# Changing a minibinder against SecB

The target is the preprotein translocase subunit SecB from Flavobacteriaceae: MKKSDISIEIFNAKALSFQVNNDNVFEGDLKFENINIALNSEFQIDEKNSAVGVKIDLTVILKENEKDLFGLSSFFEFGVYDLKDVLIKKDKNNILDSKFARKLLNIAIGGSRGMLSVYLSSTQYKGFTLPIANIPDDFFED

The starting binder has 64 residues: SELERYAKNGFKKLGSGLILSPDIDELTDEKIWRIIKKRKSLTEEEKKEAFKNIVKQLKKIREN

Computed backbone of the complex, before any changes:
């Protein structure tokens, strides 16, 4: 599949939910060294409308006590011209080409970073920015 | 919702989990599972798949 030949539009980008846990009082600036970040992605393909939906579930967890500090769920709808060119058959189902799925994931993480920065601005976690993730080239490969 | 529309159209679900940590060498399988187990938005099957994927990713990172 040729990624350079596939045109993508963003049809929709929205936050589904944002939650902050107020049970912890964290003094000072929240730093990456103090946390783990759990991220889950879910891809859904709409062949009829040549679209791909990507849901991101993201949670920031304090390492010290393993409590969730805050989380964001977001959804991105991509229009994909010639969607069939990035579908492969696996176990009787069509799935996205792995490199193409990683491209969409990177875009969705970037969008989620922006959303999160805005939501955090009125909380005790203002100024925290989701770090840049280097997702391996073979992340979606079995 | 839009997610329900996608589900009703019979899409192939492709889930994946990722943990970003400054101390990846200190993440044991037990710690990874404790993090995943608390994710309320995931079904039990999704948790198991995320766990398998994260453990596999960390092994690759540690070997490089």
């Amino acid at each position: 599949m040729k990624k350079s030949d596939i045109s993508i539009e963003i049809f929709n980008a929205k936050a589904l939910s944002f939650q902050v846990n107020n049970d912890n009082v964290f003094e000072g600036d929240l730093k990456f060294e103090n946390i783990n970040i759990a991220l889950n992605s879910e891809f859904q393909i709409d062949e009829k409308n040549s679209a791909v939906g990507v849901k991101i579930d993201l949670t920031v967890i304090l390492k010290e006590n393993e409590k969730d500090l805050f989380g964001l769920s977001s959804f991105f709808e991509f229009g994909v011209y010639d969607l069939k060119d990035v579908l492969i058959k696996k176990d009787k189902n069509n799935i996205l080409d792995s490199k193409f799925a990683r491209k969409l994931l990177n875009i969705a993480i970037g969008g989620s970073r922006g959303m999160l920065s805005v939501y955090l601005s009125s909380t005790q976690y203002k100024g925290f920015t989701l770090p840049i993730a280097n997702i391996p080239d073979d992340f979606f490969e079995d | 919702s839009e997610l329900e529309r996608y589900a009703k159209n019979g899409f192939k679900k492709l889930g994946s989990g990722l943990i970003l940590s400054p101390d990846i060498d200190e993440l044991t399988d037990e710690k990874i599972w404790r993090i995943i187990k608390k994710r309320k938005s995931l079904t039990e099957e999704e948790k198991k798949e995320a766990f398998k994927n994260i453990v596999k990713q960390l092994k690759k990172i540690r070997e490089n």

The binder's strand pairs with a target strand at I37, L39, S41 and F43, near the target's hydrophobic F32, F139 and F140. Its N-terminal loop lies against target F75, and its first helix faces target E66 and D68. All structures and outcomes here come from computation, and none has been measured. Each variant is compared with its parent, the best design so far.

## Y6N + L14M + P22V + R34Q

Y6 lies against target Q44, D46, F75 and E77, L14 pairs with target F43, P22 touches target F32 and E33, and R34 forms a salt bridge with target E66. What happens when all four change?

The variant is predicted to destabilize the complex severely. No reliable binding mode emerges, and the blame cannot be assigned to one change.

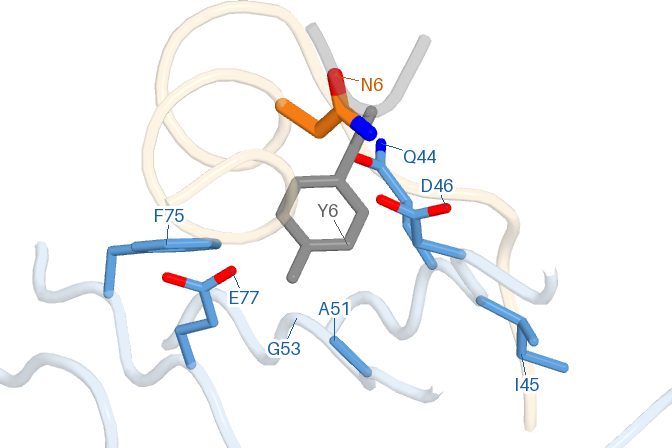
Y6N overlaid on the parent's pose near target Q44, D46, F75 and E77, with the old side chain gray, the new one orange and target residues blue. These views use one predicted model apiece and draw its polar contacts as dashes; a bond that most other predictions lack is treated as absent in the text.

## R34Y

Can tyrosine replace the helix arginine that pairs with target E66?

This change alone is predicted to destabilize the complex greatly, leaving its placement uncertain. A neutral ring cannot form the salt bridge, which may help anchor the helix.

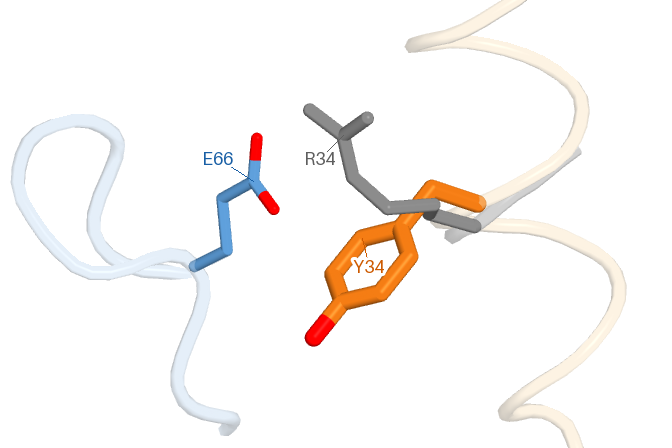
R34Y beside target E66.

## S21V

Just past the strand, S21 hydrogen-bonds to target N36. What does valine do here?

Strong destabilization is predicted, again without a trustworthy pose. Valine has no hydroxyl, so losing that bond is a plausible cause.

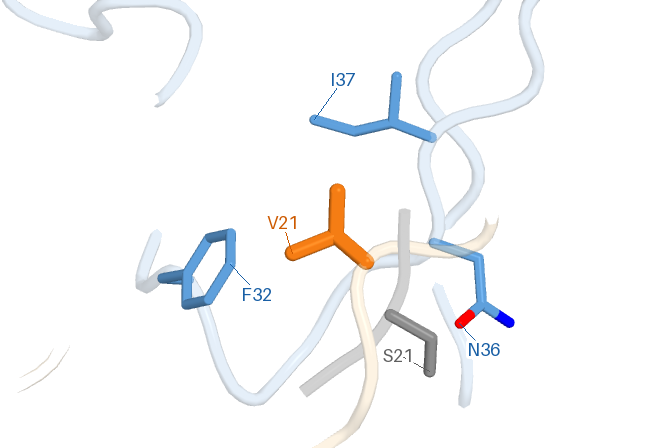
S21V near target F32, N36 and I37.

## S41Y

The binder's loop residue S41 only grazes target D57. How does a large ring fare?

It is predicted to stabilize the complex, and S41Y enters the parent. Tyrosine rests against target D57, probably covering surface that serine is too short to reach.

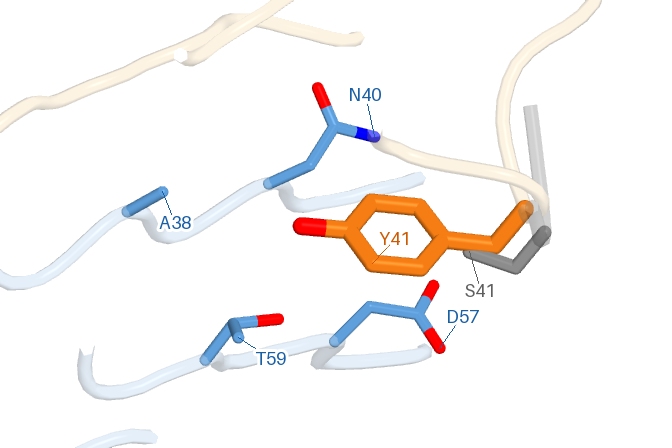
S41Y near target N40, D57 and T59.

## F11Y

At the start of the binder's strand, F11 touches target E47. Does adding a hydroxyl matter?

Predicted stability is about the same, so the parent stays. Y11 pairs with the backbone of target I45 and touches target N93, N94 and I95, but binder K12 loses contacts there, perhaps offsetting the gain.

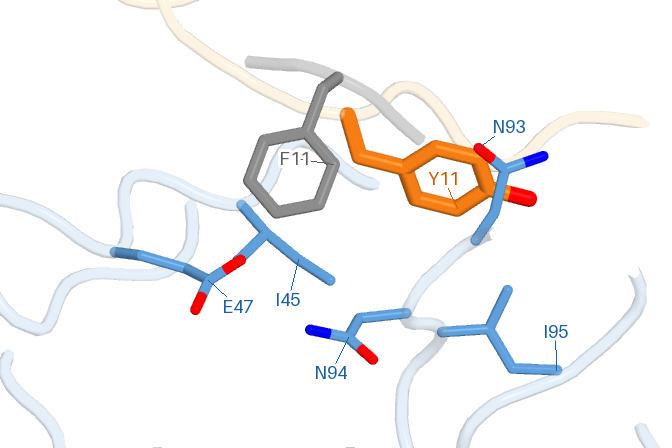
F11Y among target I45, E47, N93 and I95.

## Y6F

Y6 contacts a broad target patch and hydrogen-bonds to target E77. What if its hydroxyl goes?

The model shows no real difference, and the change is not kept. Phenylalanine touches the same residues, suggesting that the hydrogen bond is dispensable.

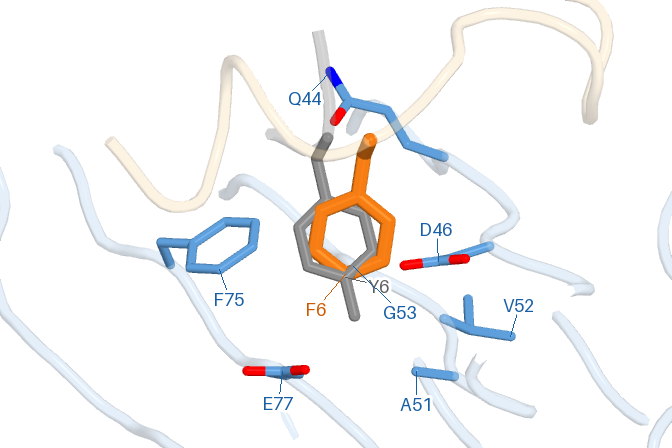
Y6F against target Q44, D46, F75 and E77.

## K12R + S16F + I19S

Along the binder's strand, K12 touches target N93 to I95, S16 pairs with target S41 beside F139 and F140, and I19 brushes target I37. How does the strand take three changes?

Together they are predicted to destabilize the complex. R12 forms a salt bridge with target E42, F16 lies on target A38 and N40, and S19 bonds to target I37. Binder K13 replaces L14 in pairing with target F43, so the strand may have slipped out of register.

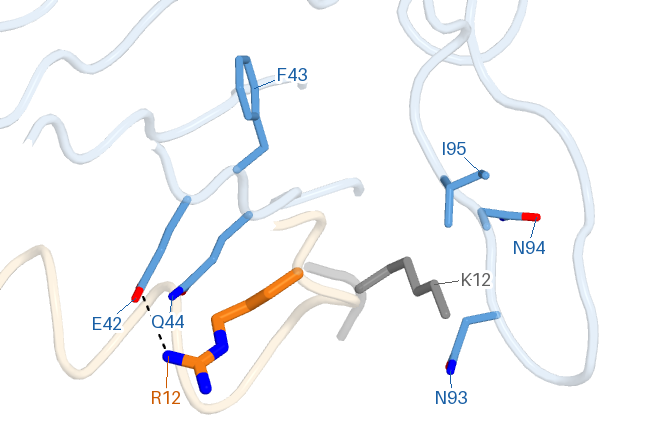
K12R near target E42, Q44 and N93 to I95.

## R34Y on the S41Y parent

R34 still pairs with target E66. How does tyrosine fare in this background?

The prediction is again a large destabilization. This time the ring is seen against target E66, but contact apparently cannot replace charge pairing.

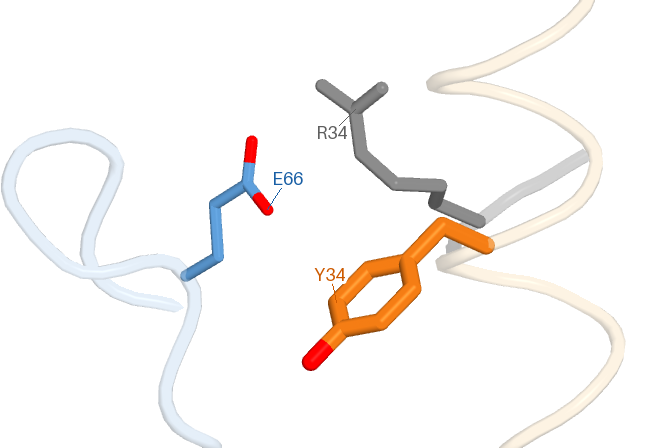
R34Y next to target E66.

## K13V

K13 lies against target E42. Valine generally suits strands, but does it suit this one?

Valine is predicted to destabilize the complex. It touches target F43 instead of E42, an exchange that does not clearly explain the result.

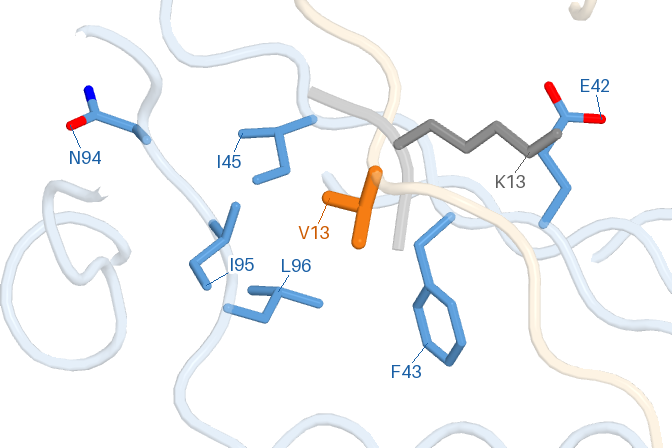
K13V near target E42, F43 and I45.

## G17Y + L20V + I35M + L42I

G17 skims target L39, N40 and F139, while L20 sits against target F32, I37 and A133. I35 touches target I61, and L42 touches target N40. What does reshaping all four do?

The set is predicted to destabilize the complex. Y17 reaches target A38 and N40, V20 keeps leucine's partners, M35 adds target N36, and I42 draws back from target N40. The contacts reveal no single culprit.

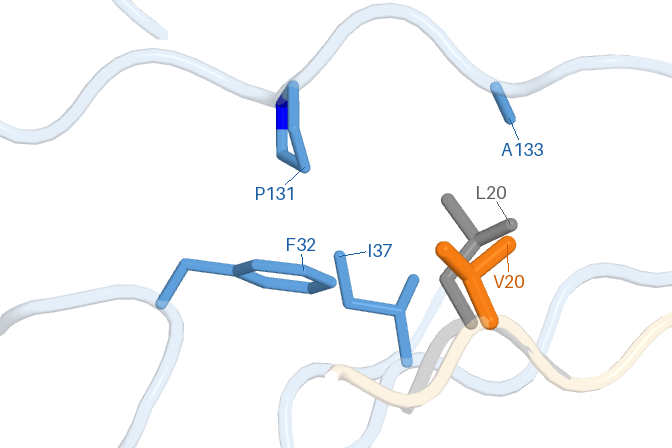
L20V among target F32, I37 and A133.

## P22S

The loop proline touches target F32, E33 and K63. What follows from making it small and polar?

Serine is predicted to stabilize the complex and is carried forward. It stays against target F32 and E33 and hydrogen-bonds to target K63. That bond may be the benefit, although binder D23 loses its salt bridge to the same lysine.

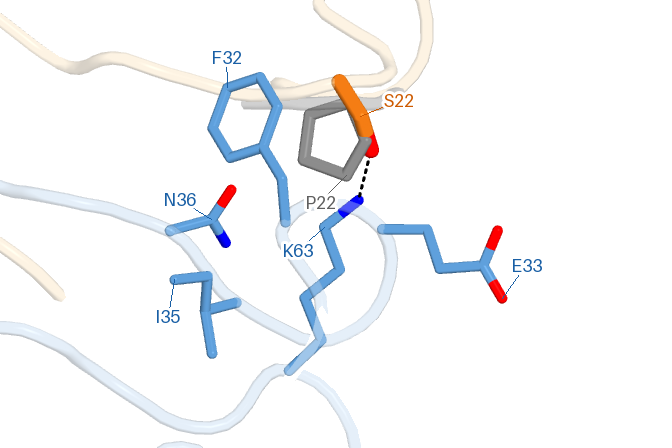
P22S near target F32, E33 and K63.

## E2R

E2 hydrogen-bonds to target N12 and forms a salt bridge with target K14. What does reversing its charge do?

Predicted stability hardly moves, and the parent stands. R2 gives up both bonds and rests on target F75, so those bonds appear replaceable.

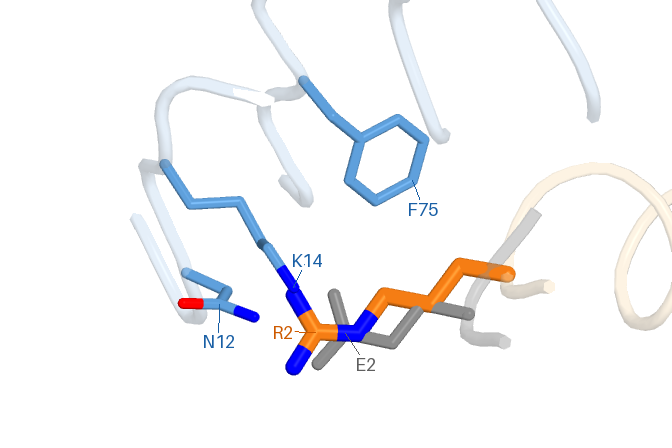
E2R near target N12, K14 and F75.

## E2M + S16W + L20I + S22W

E2 bonds to target N12 and K14, S16 to target S41, and S22 to target K63, while L20 touches target F32, I37 and A133. Would a more hydrophobic set serve?

Destabilization is predicted. M2 reaches target F75, W16 lies on target F139 and F140, and W22 adds target P131. However, the bonds to target S41 and K63 vanish and I20 loses target F32, which together may outweigh the added packing.

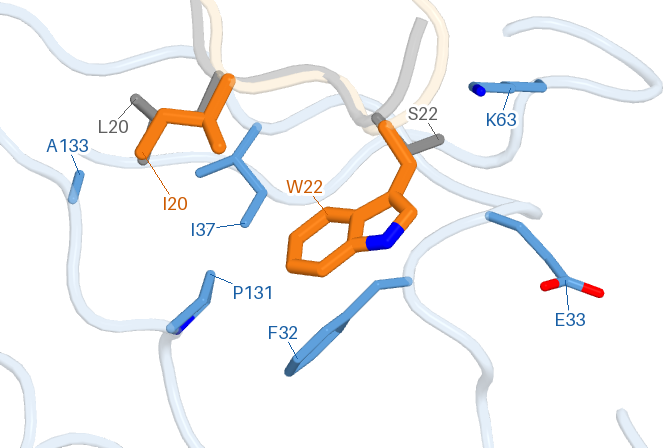
L20I and S22W near target F32, I37, K63 and P131.

## L3W

L3 touches target K55 and F75. Does a bigger side chain make a difference?

Computed stability is essentially unchanged, and leucine stays. Tryptophan adds target E42, Q44, G53 and V54, so wider contact need not mean a better fit.

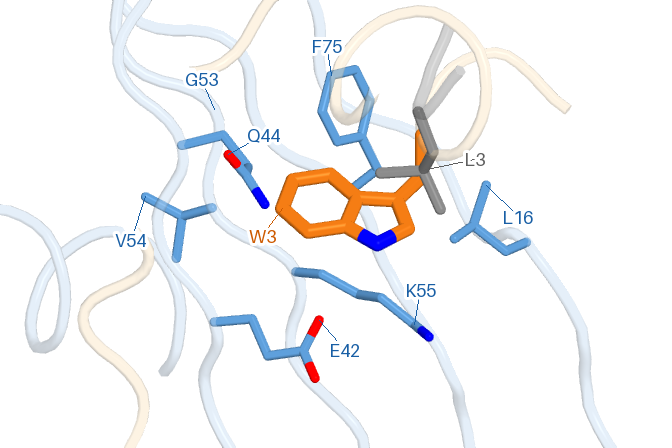
L3W against target E42, Q44, K55 and F75.

## E2R + F11Y + G17L

E2 bonds to target N12 and K14, F11 touches target I45 and E47, and G17 has only slight contact around target L39. What do these changes do together?

They are predicted to stabilize the complex, and all three join the parent. R2 forms a salt bridge with target E77, Y11 hydrogen-bonds to target D46, and L17 covers target A38, L39 and N40. E2R and F11Y were each neutral earlier, which hints at L17, but no variant tests it alone.

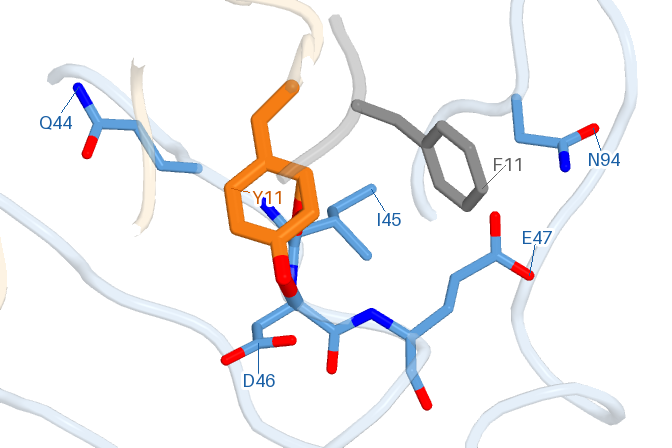
F11Y near target I45, D46 and E47.

## L17N + L18E + D23S

L17 covers target A38 to N40, L18 pairs with target L39 and touches F139, and D23 grazes target K63. Can this stretch take a more polar surface?

The complex is predicted to be greatly destabilized. N17 hydrogen-bonds to target N40, S23 remains peripheral, and E18 keeps its backbone pairing but moves to target F140. Charge beside aromatic rings and lost leucine packing are likely costs, though inseparable here.

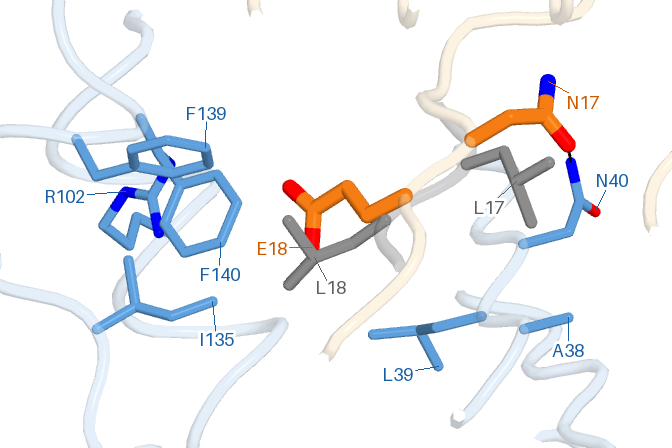
L17N and L18E near target L39, N40, F139 and F140.

## R5P + K13A + S16F + S21T

R5 forms a salt bridge with target D46, K13 touches target E42, S16 bonds to target S41 beside F139, and S21 bonds to target N36. Where does this combination lead?

It is predicted to stabilize the complex and becomes the parent. P5 rests on target L16 and F75, A13 pairs with target F43, and T21 retains the bond to target N36. F16 keeps its pairing and nestles among target F43, L105, F139 and F140. In the earlier S16F variant it lay elsewhere, so its value probably depends on strand register. No change can claim the credit alone.

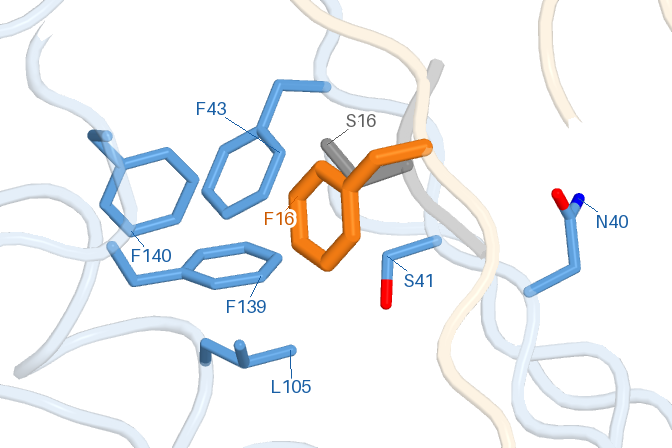
S16F among target S41, F43, L105, F139 and F140.

## What the target wants

This last parent is the best design overall, with a confident pose and far greater predicted stability than the start. It carries E2R + R5P + F11Y + K13A + S16F + G17L + S21T + P22S + S41Y.

Its sequence is: SRLEPYAKNGYKALGFLLILTSDIDELTDEKIWRIIKKRKYLTEEEKKEAFKNIVKQLKKIREN

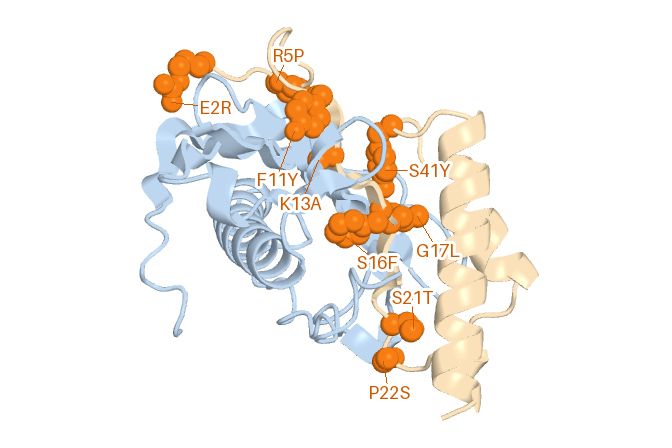
The final complex, with the target pale blue, the binder pale orange and changed side chains as orange spheres.

The predictions favor a binder strand paired along target I37 to I45, with hydrophobic side chains at binder positions 14, 16, 17, 18 and 20. F16 and L18 meet the patch around target F139, and L20 meets target F32. Beyond the strand, they favor small hydroxyl residues at 21 and 22 for target N36 and K63, arginine at 34 for target E66, and tyrosine at 41 against target D57. Binder positions 2, 3, 6 and 11 tolerate the single changes tried.

The predictions argue against removing the charge at 34 or the hydroxyl at 21, and against valine at 13. Less certainly, they disfavor polar residues at 17 and 18, and added bulk that disrupts the strand's pairing.